The target is a tetratricopeptide repeat protein from Streptomycetaceae, with this sequence: MRDAEDIDVRGRLHTARELLAEGREREAAELVEYVLAHRTGLPAEDMAGSCGLSARLLALRGEQVRAGLLADLAVWLARSGTPGPCQARAFLDRAHTLHLLGDCEQALACLRTARELAPGHVPAPAPWEEPAQAS

The starting binder is a nanobody, numbered sequentially along its chain: QVQLQESGGGLVQPGGSLRLSCAASGSDFRRYFMGWYRQDPGKGRELVALITSTGFTYYAGSVKGRFTISRDNAKNTVYLEMSSLKPEDTAVYYCNAYLRDRRVDGEEFWGQGTQVTVSS

Predicted structure:
Amino acid sequence: MRDAEDIDVRGRLHTARELLAEGREREAAELVEYVLAHRTGLPAEDMAGSCGLSARLLALRGEQVRAGLLADLAVWLARSGTPGPCQARAFLDRAHTLHLLGDCEQALACLRTARELAPGHVPAPAPWEEPAQAS
Amino acid sequence: QVQLQESGGGLVQPGGSLRLSCAASGSDFRRYFMGWYRQDPGKGRELVALITSTGFTYYAGSVKGRFTISRDNAKNTVYLEMSSLKPEDTAVYYCNAYLRDRRVDGEEFWGQGTQVTVSS
Repeated sequence: MRDAEDIDVRGRLHTARELLAEGREREAAELVEYVLAHRTGLPAEDMAGSCGLSARLLALRGEQVRAGLLADLAVWLARSGTPGPCQARAFLDRAHTLHLLGDCEQALACLRTARELAPGHVPAPAPWEEPAQAS
Repeated sequence: QVQLQESGGGLVQPGGSLRLSCAASGSDFRRYFMGWYRQDPGKGRELVALITSTGFTYYAGSVKGRFTISRDNAKNTVYLEMSSLKPEDTAVYYCNAYLRDRRVDGEEFWGQGTQVTVSS
């Protein structure tokens, strides 16, 4: 049920993540930009999720400085209060962002941190992370 | 690294206004994300507002439309303009700086705080 200030931000973010997974980057970006344009008053968890997803989308468009800033902001916003899924997602979003920006060492470090924060909750490995031992 | 010093707190009547300042000393202020937190006795710190190195801002819902954060990189200073103050805004206000790229977690620095009291 929506009211004037809580119009389905989490649903829009969920849809945007689905669109990104489908390669529909422009549509995902429009939804995330809408959420960020109405960001005042968002709970820190939702703001962190919005920043993290926006960072990934900006990195895909080559906007390196803004992408890095929003990925770092997502981590900063998520760290207050409790560890767990919110922090893990922020570090996962930062890992994807850093990978796209060419900082693979820090991307892998962010993945390790995410796994430490939410050991049963980390999504399936991204294609770019450390491959299985194959020769 | 950076040292932070807040000023501008005080006693004000409901509906009044205050301007908090946070002067930063040390290296490279332009790279830091800056924020204002507040804390009631016995509670954790609540994020009030933040501003990134490029000017992106965020505000907690409790201060929506009443508070404005800004920064002046030439003066190494971040400001919080507070208007329409309410008794529930009474708290110690802390300046916070975050350096984005030193480590995976980054580094945080805190000021010592300035008291804001809203009372009739």

Every structure and binding outcome described here is a computational prediction, not a measurement.

We begin with two binder substitutions, T to N at position 57 and D to E at position 105. The modelled interface improves. In CDR2, N57 keeps the backbone hydrogen bond to target R39. In CDR3, D105 only grazed target F91, whereas E105 makes a backbone hydrogen bond to target R79. Framework Y37 also gains one to target S80. These added bonds may explain the gain, and this variant becomes our baseline.

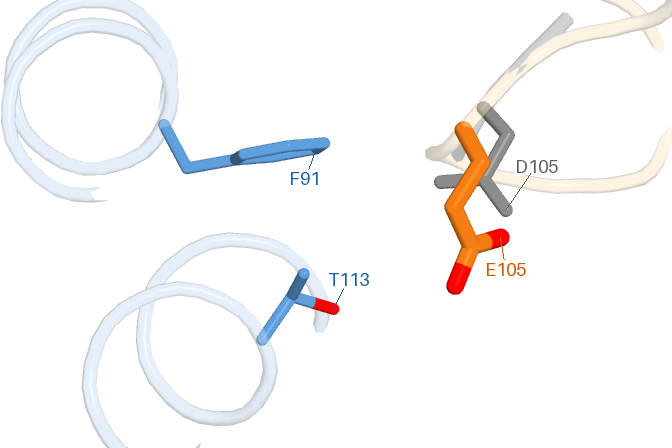
D to E at position 105 is shown with target F91 and T113, the old side chain in gray, the new in orange and the target in blue. Dashes in these pictures mark polar contacts in a single prediction; the text goes by what most predictions agree on, which may be fewer bonds.

Next come N to F at position 96 and R to A at position 102, both in CDR3. This variant comes out ahead in the prediction. Position 96 trades a hydrogen bond to target W76 for packing against it, and binder Y37 joins in, suggesting that the broad tryptophan ring suits aromatic neighbors. A102 merely brushes the target. Both substitutions carry forward.

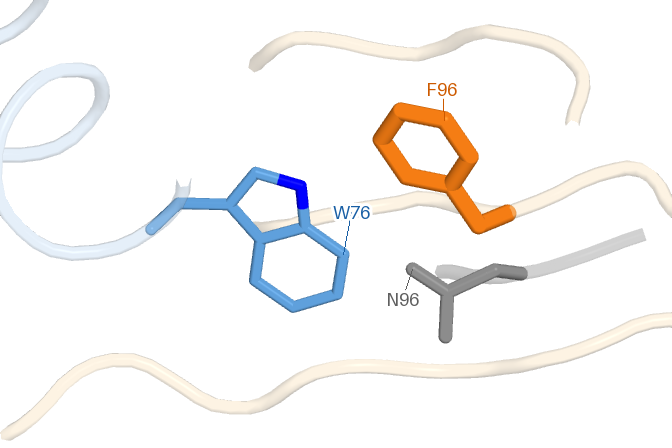
N to F at position 96 is shown with target W76.

With Y to I at position 59 and E to L at position 108, the modelled interface deteriorates sharply. Position 59 loses its backbone pairing with target G41. E108 packed against target W76 and formed a salt bridge with R79, which leucine cannot do. The binder adopts a different pose, with L108 against target R66. Either loss could be responsible, and the baseline stays.

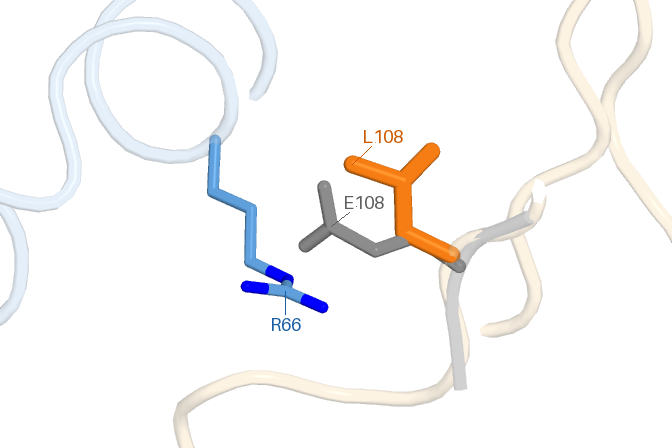
E to L at position 108 is shown with target R66, the old binder laid onto the new pose.

Now take D to I at position 28, Y to V at position 58 and V to P at position 104. The result is a better predicted binder. V58 gives up tyrosine's hydrogen bond to the backbone of target L42 but still rests against M47, and binder Y37 gains a hydrogen bond to target W76. Neither I28 nor P104 steadily touches the target, so the contacts explain little. All three enter the baseline.

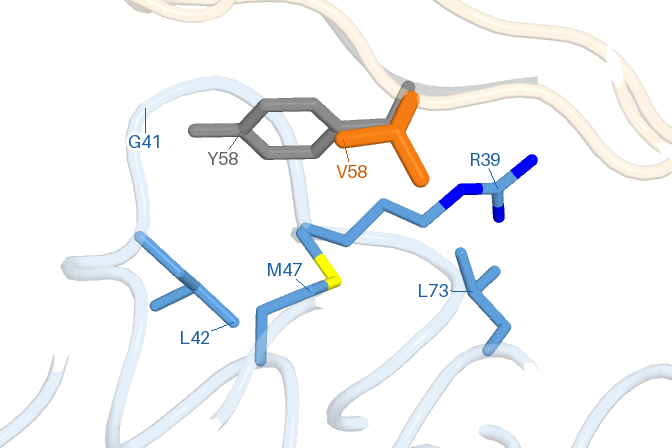
Y to V at position 58 is shown with target R39, G41, L42, M47 and L73.

Combining R to Y at position 31 with F to Y at position 96 is strongly disfavored by the calculation. In CDR1, position 31 loses only glancing contacts. Y96 adds a hydrogen bond to target W76, but binder Y37 loses its own, and binder L50 moves from target L73 to W76. The extra hydroxyl may disturb the arrangement around that tryptophan. We keep the baseline.

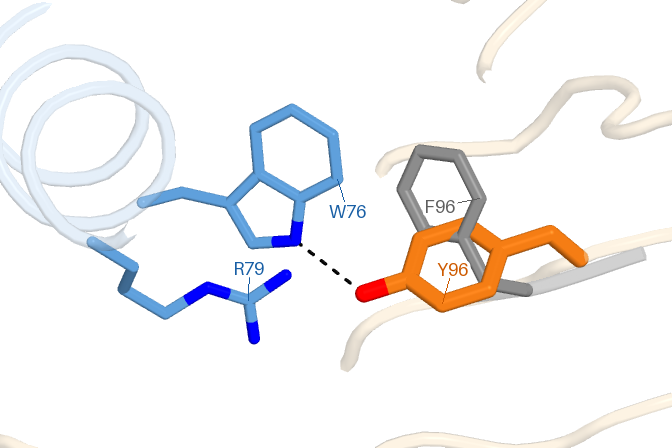
F to Y at position 96 is shown with target W76 and R79.

What about Y to K at position 32 with S to V at position 53? This variant falls far behind in the prediction. Both positions go from grazing target L69 to packing against it, and K32 forms a salt bridge with target D72. Binder T54 moves from target R66 to L69. These mostly added contacts do not explain the setback, and neither substitution is kept.

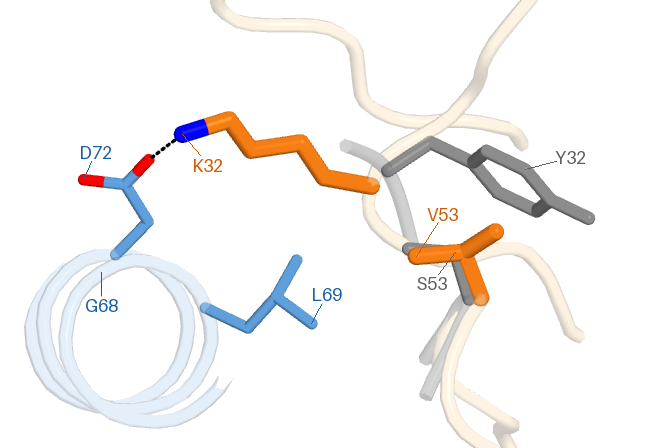
Y to K at position 32 and S to V at position 53 are shown with target G68, L69 and D72.

Together, F to K at position 33, Y to I at position 59 and E to Q at position 108 give a much poorer predicted binder. It cannot be placed reliably, so we have only the old contacts to reason from. Lysine puts a charge where F33 lay against target D72, L73 and W76, and glutamine removes the charge that paired with target R79. Position 59 also held target G41. We discard all three.

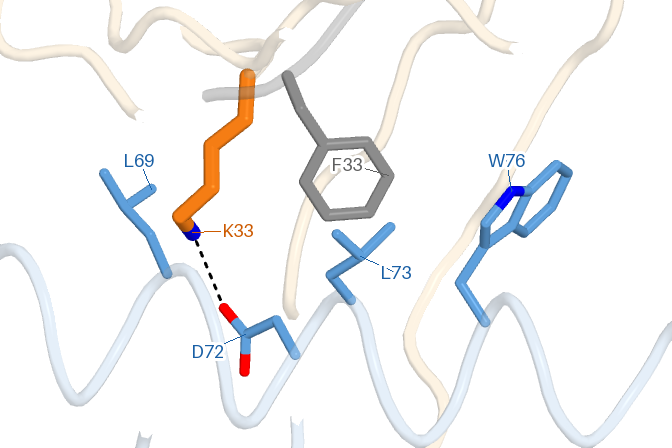
F to K at position 33 is shown with target L69, D72, L73 and W76.

In CDR2, we try T to I at position 52 and F to H at position 56. The modelled interface deteriorates greatly. F56 nestled among target L36, R39, C51, L70 and L73. Histidine retains only R39 of these and hydrogen-bonds to target R66, perhaps being too polar for this largely hydrophobic patch. I52 packs against target L69 and L70, but the baseline stands.

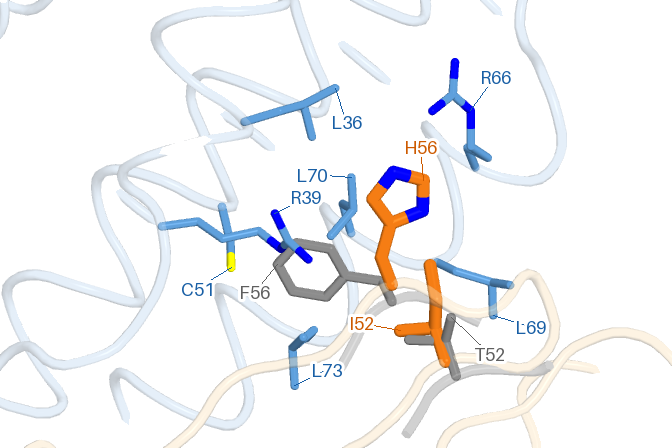
F to H at position 56 and T to I at position 52 are shown with target L36, R39, C51, R66, L69, L70 and L73.

The pair F to L at position 33 and F to W at position 56 comes out far behind in the prediction. L33 keeps target L73 and W76 but loses D72. W56 reaches target R66 while losing C51 and L73. Both replacements remain hydrophobic, so shape probably matters at one or both sites. The phenylalanines stay.

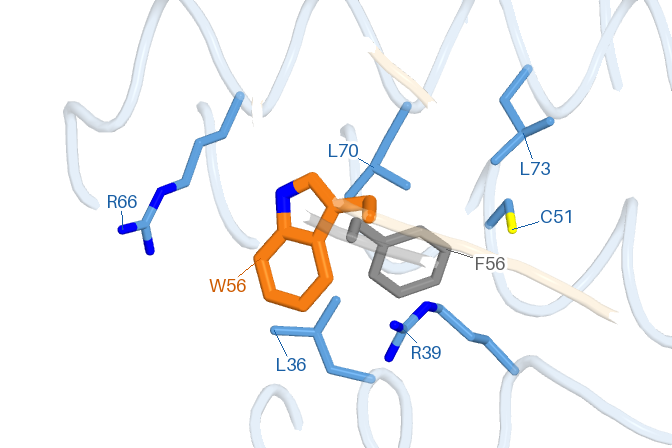
F to W at position 56 is shown with target L36, R39, C51, R66, L70 and L73.

Now consider S to D at position 53, F to L at position 96 and E to R at position 108. The calculation heavily disfavors this variant. The pose shifts, though D53 still grazes target L69 and L96 still meets target W76. Reversing the charge at 108 removes the salt bridge to target R79 and the packing against W76, a plausible cause that is not isolated here. Nothing carries forward.

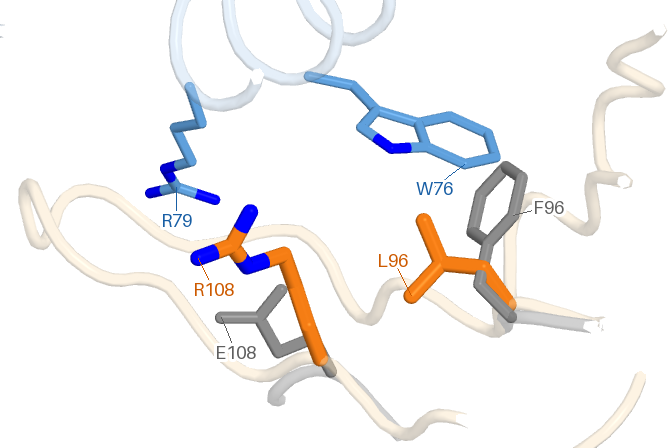
E to R at position 108 and F to L at position 96 are shown with target W76 and R79, the old binder laid onto the new pose.

S to T at position 53, with F to Y at position 96, yields a far poorer predicted binder. No reliable pose emerges, so there are no new contacts to explain it. S53 only skimmed target L69, while F96 lay against target W76, which casts suspicion on the tyrosine again. The baseline is unchanged.

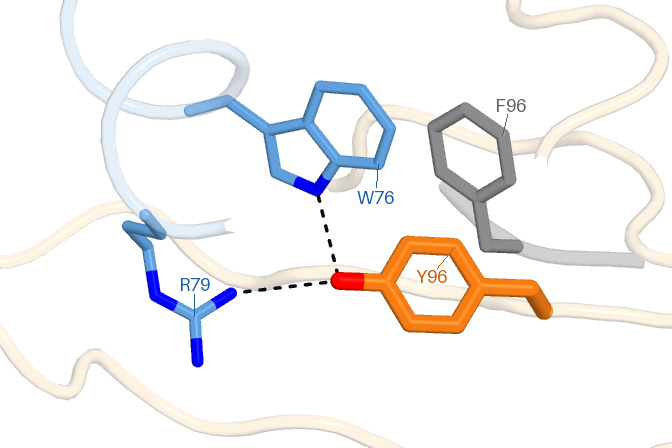
F to Y at position 96 is shown with target W76 and R79.

With F to V at position 33, F to V at position 96 and R to K at position 100, the modelled interface deteriorates severely. In a shifted pose, V33 loses target D72 and W76, keeping only L73, while V96 still touches target W76. K100 stays against target D72 but lacks arginine's salt bridge. Smaller side chains may cover this helix less well, and we drop all three.

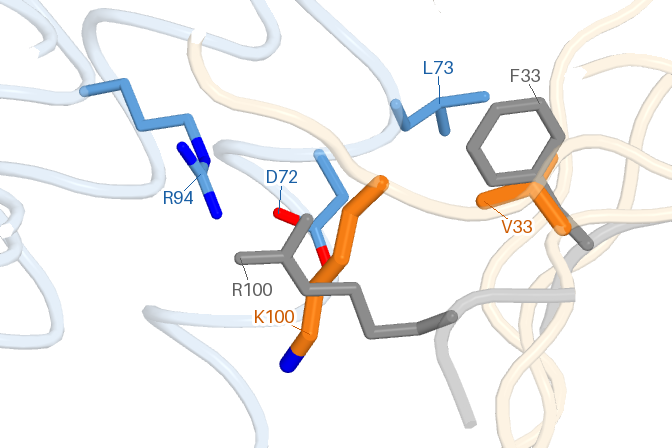
R to K at position 100 and F to V at position 33 are shown with target D72, L73 and R94, the old binder laid onto the new pose.

Next are L to I at position 50 and V to R at position 58. The variant lands far behind in the prediction, without a trustworthy pose. L50 rested against target L73, and V58 against target M47. Altered branching or a long, charged side chain could upset these nonpolar contacts. We stay with the baseline.

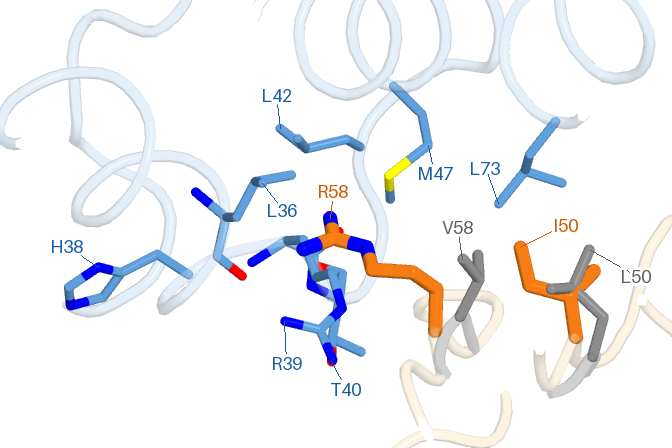
V to R at position 58 and L to I at position 50 are laid onto the earlier pose, with target residues including R39, M47 and L73.

Another variant combines N to T at position 57, R to Q at position 100 and D to S at position 101. It is disfavored by the calculation. Baseline N57 hydrogen-bonds to target R39 through both backbone and side chain, while threonine keeps only the backbone bond. Q100 loses the salt bridge to target D72, and as the pose shifts, binder Y59 releases target G41. A new backbone hydrogen bond from S101 to target R94 apparently does not compensate, so the baseline holds.

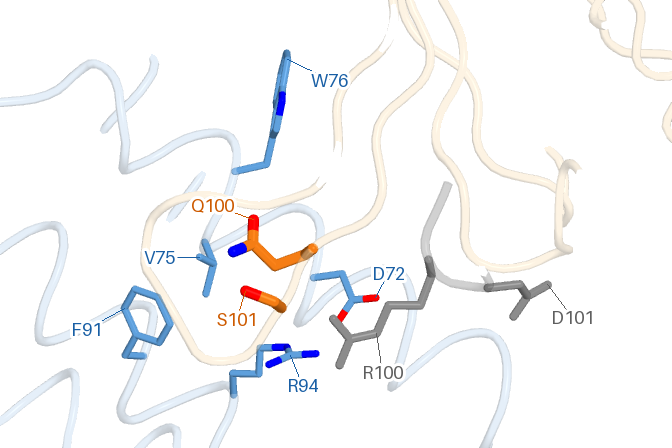
R to Q at position 100 and D to S at position 101 are shown with target D72, V75, W76, F91 and R94, the old binder laid onto the new pose.

Y to F at position 32, F to I at position 33 and F to Y at position 96 make a much poorer predicted binder. Position 32 loses its faint contact with target L69, and I33 no longer reaches target W76. Y96 again hydrogen-bonds to W76 while binder Y37 stops doing so, suggesting that the two compete. None of these is kept.

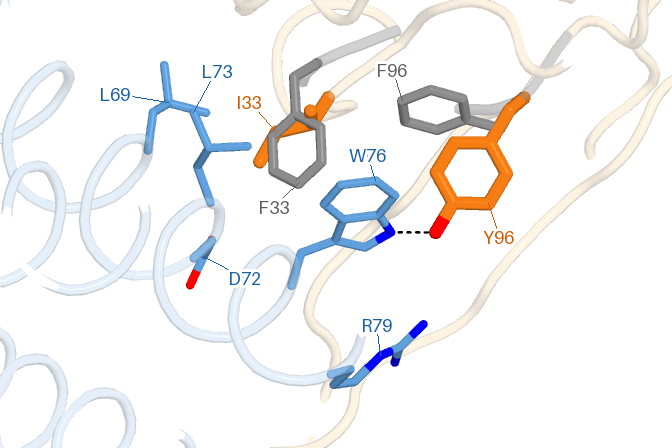
F to I at position 33 and F to Y at position 96 are shown with target L69, D72, L73, W76 and R79.

N to T at position 57 and V to Y at position 58 restore two starting residues. This variant comes out behind in the prediction. Y58 recovers its hydrogen bond to the backbone of target L42, but T57 lacks the side-chain bond to target R39. That loss may matter more, though the two effects cannot be separated. The baseline remains.

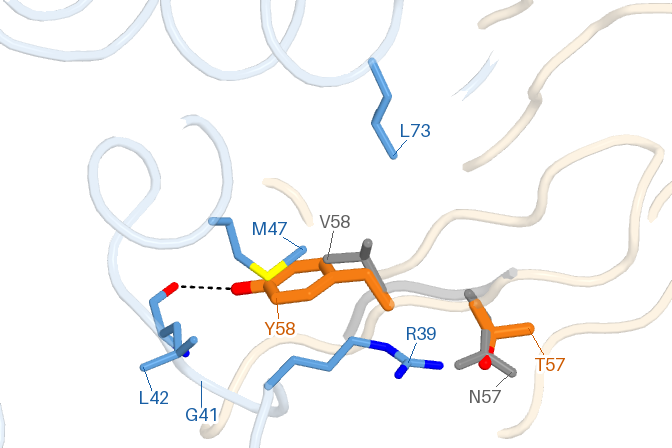
V to Y at position 58 and N to T at position 57 are shown with target R39, G41, L42, M47 and L73.

The best design overall is the fourth variant, carrying I28, N57, V58, F96, A102, P104 and E105. It is a far better predicted binder than the start, with a confidently modelled interface and this sequence: QVQLQESGGGLVQPGGSLRLSCAASGSIFRRYFMGWYRQDPGKGRELVALITSTGFNVYAGSVKGRFTISRDNAKNTVYLEMSSLKPEDTAVYYCFAYLRDARPEGEEFWGQGTQVTVSS

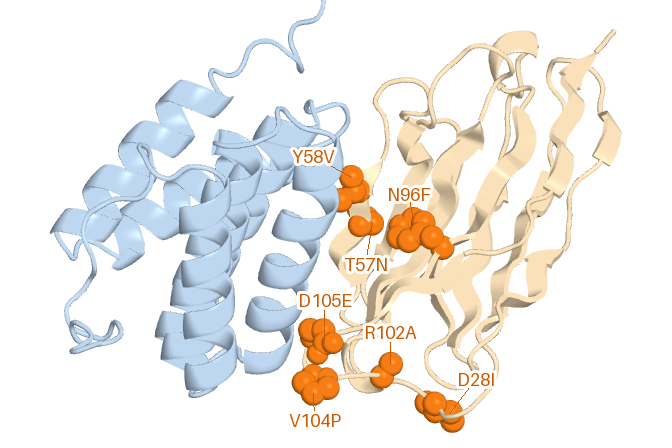
The final complex is shown with the target pale blue, the binder pale orange and side chains that differ from the start as orange spheres.

So what does this target want? Substitutions always came in groups, so advice on single positions is an inference. The predictions favor aromatic binder residues around target W76: F33, Y37, F96, Y98 and W110. They also favor phenylalanine at 56 against the target's leucine-rich patch, with binder L50 against target L73 and binder V58 against target M47.

Around this core, they favor polar anchors: glutamate at 108 for target R79, arginine at 100 for target D72, asparagine at 57 for target R39, and the backbone of Y59 for target G41. They disfavor variants that shrink or replace the rings at 33, 56 and 96, even with tyrosine at 96, or that give up these anchors. Extra contacts alone do not make a better predicted binder.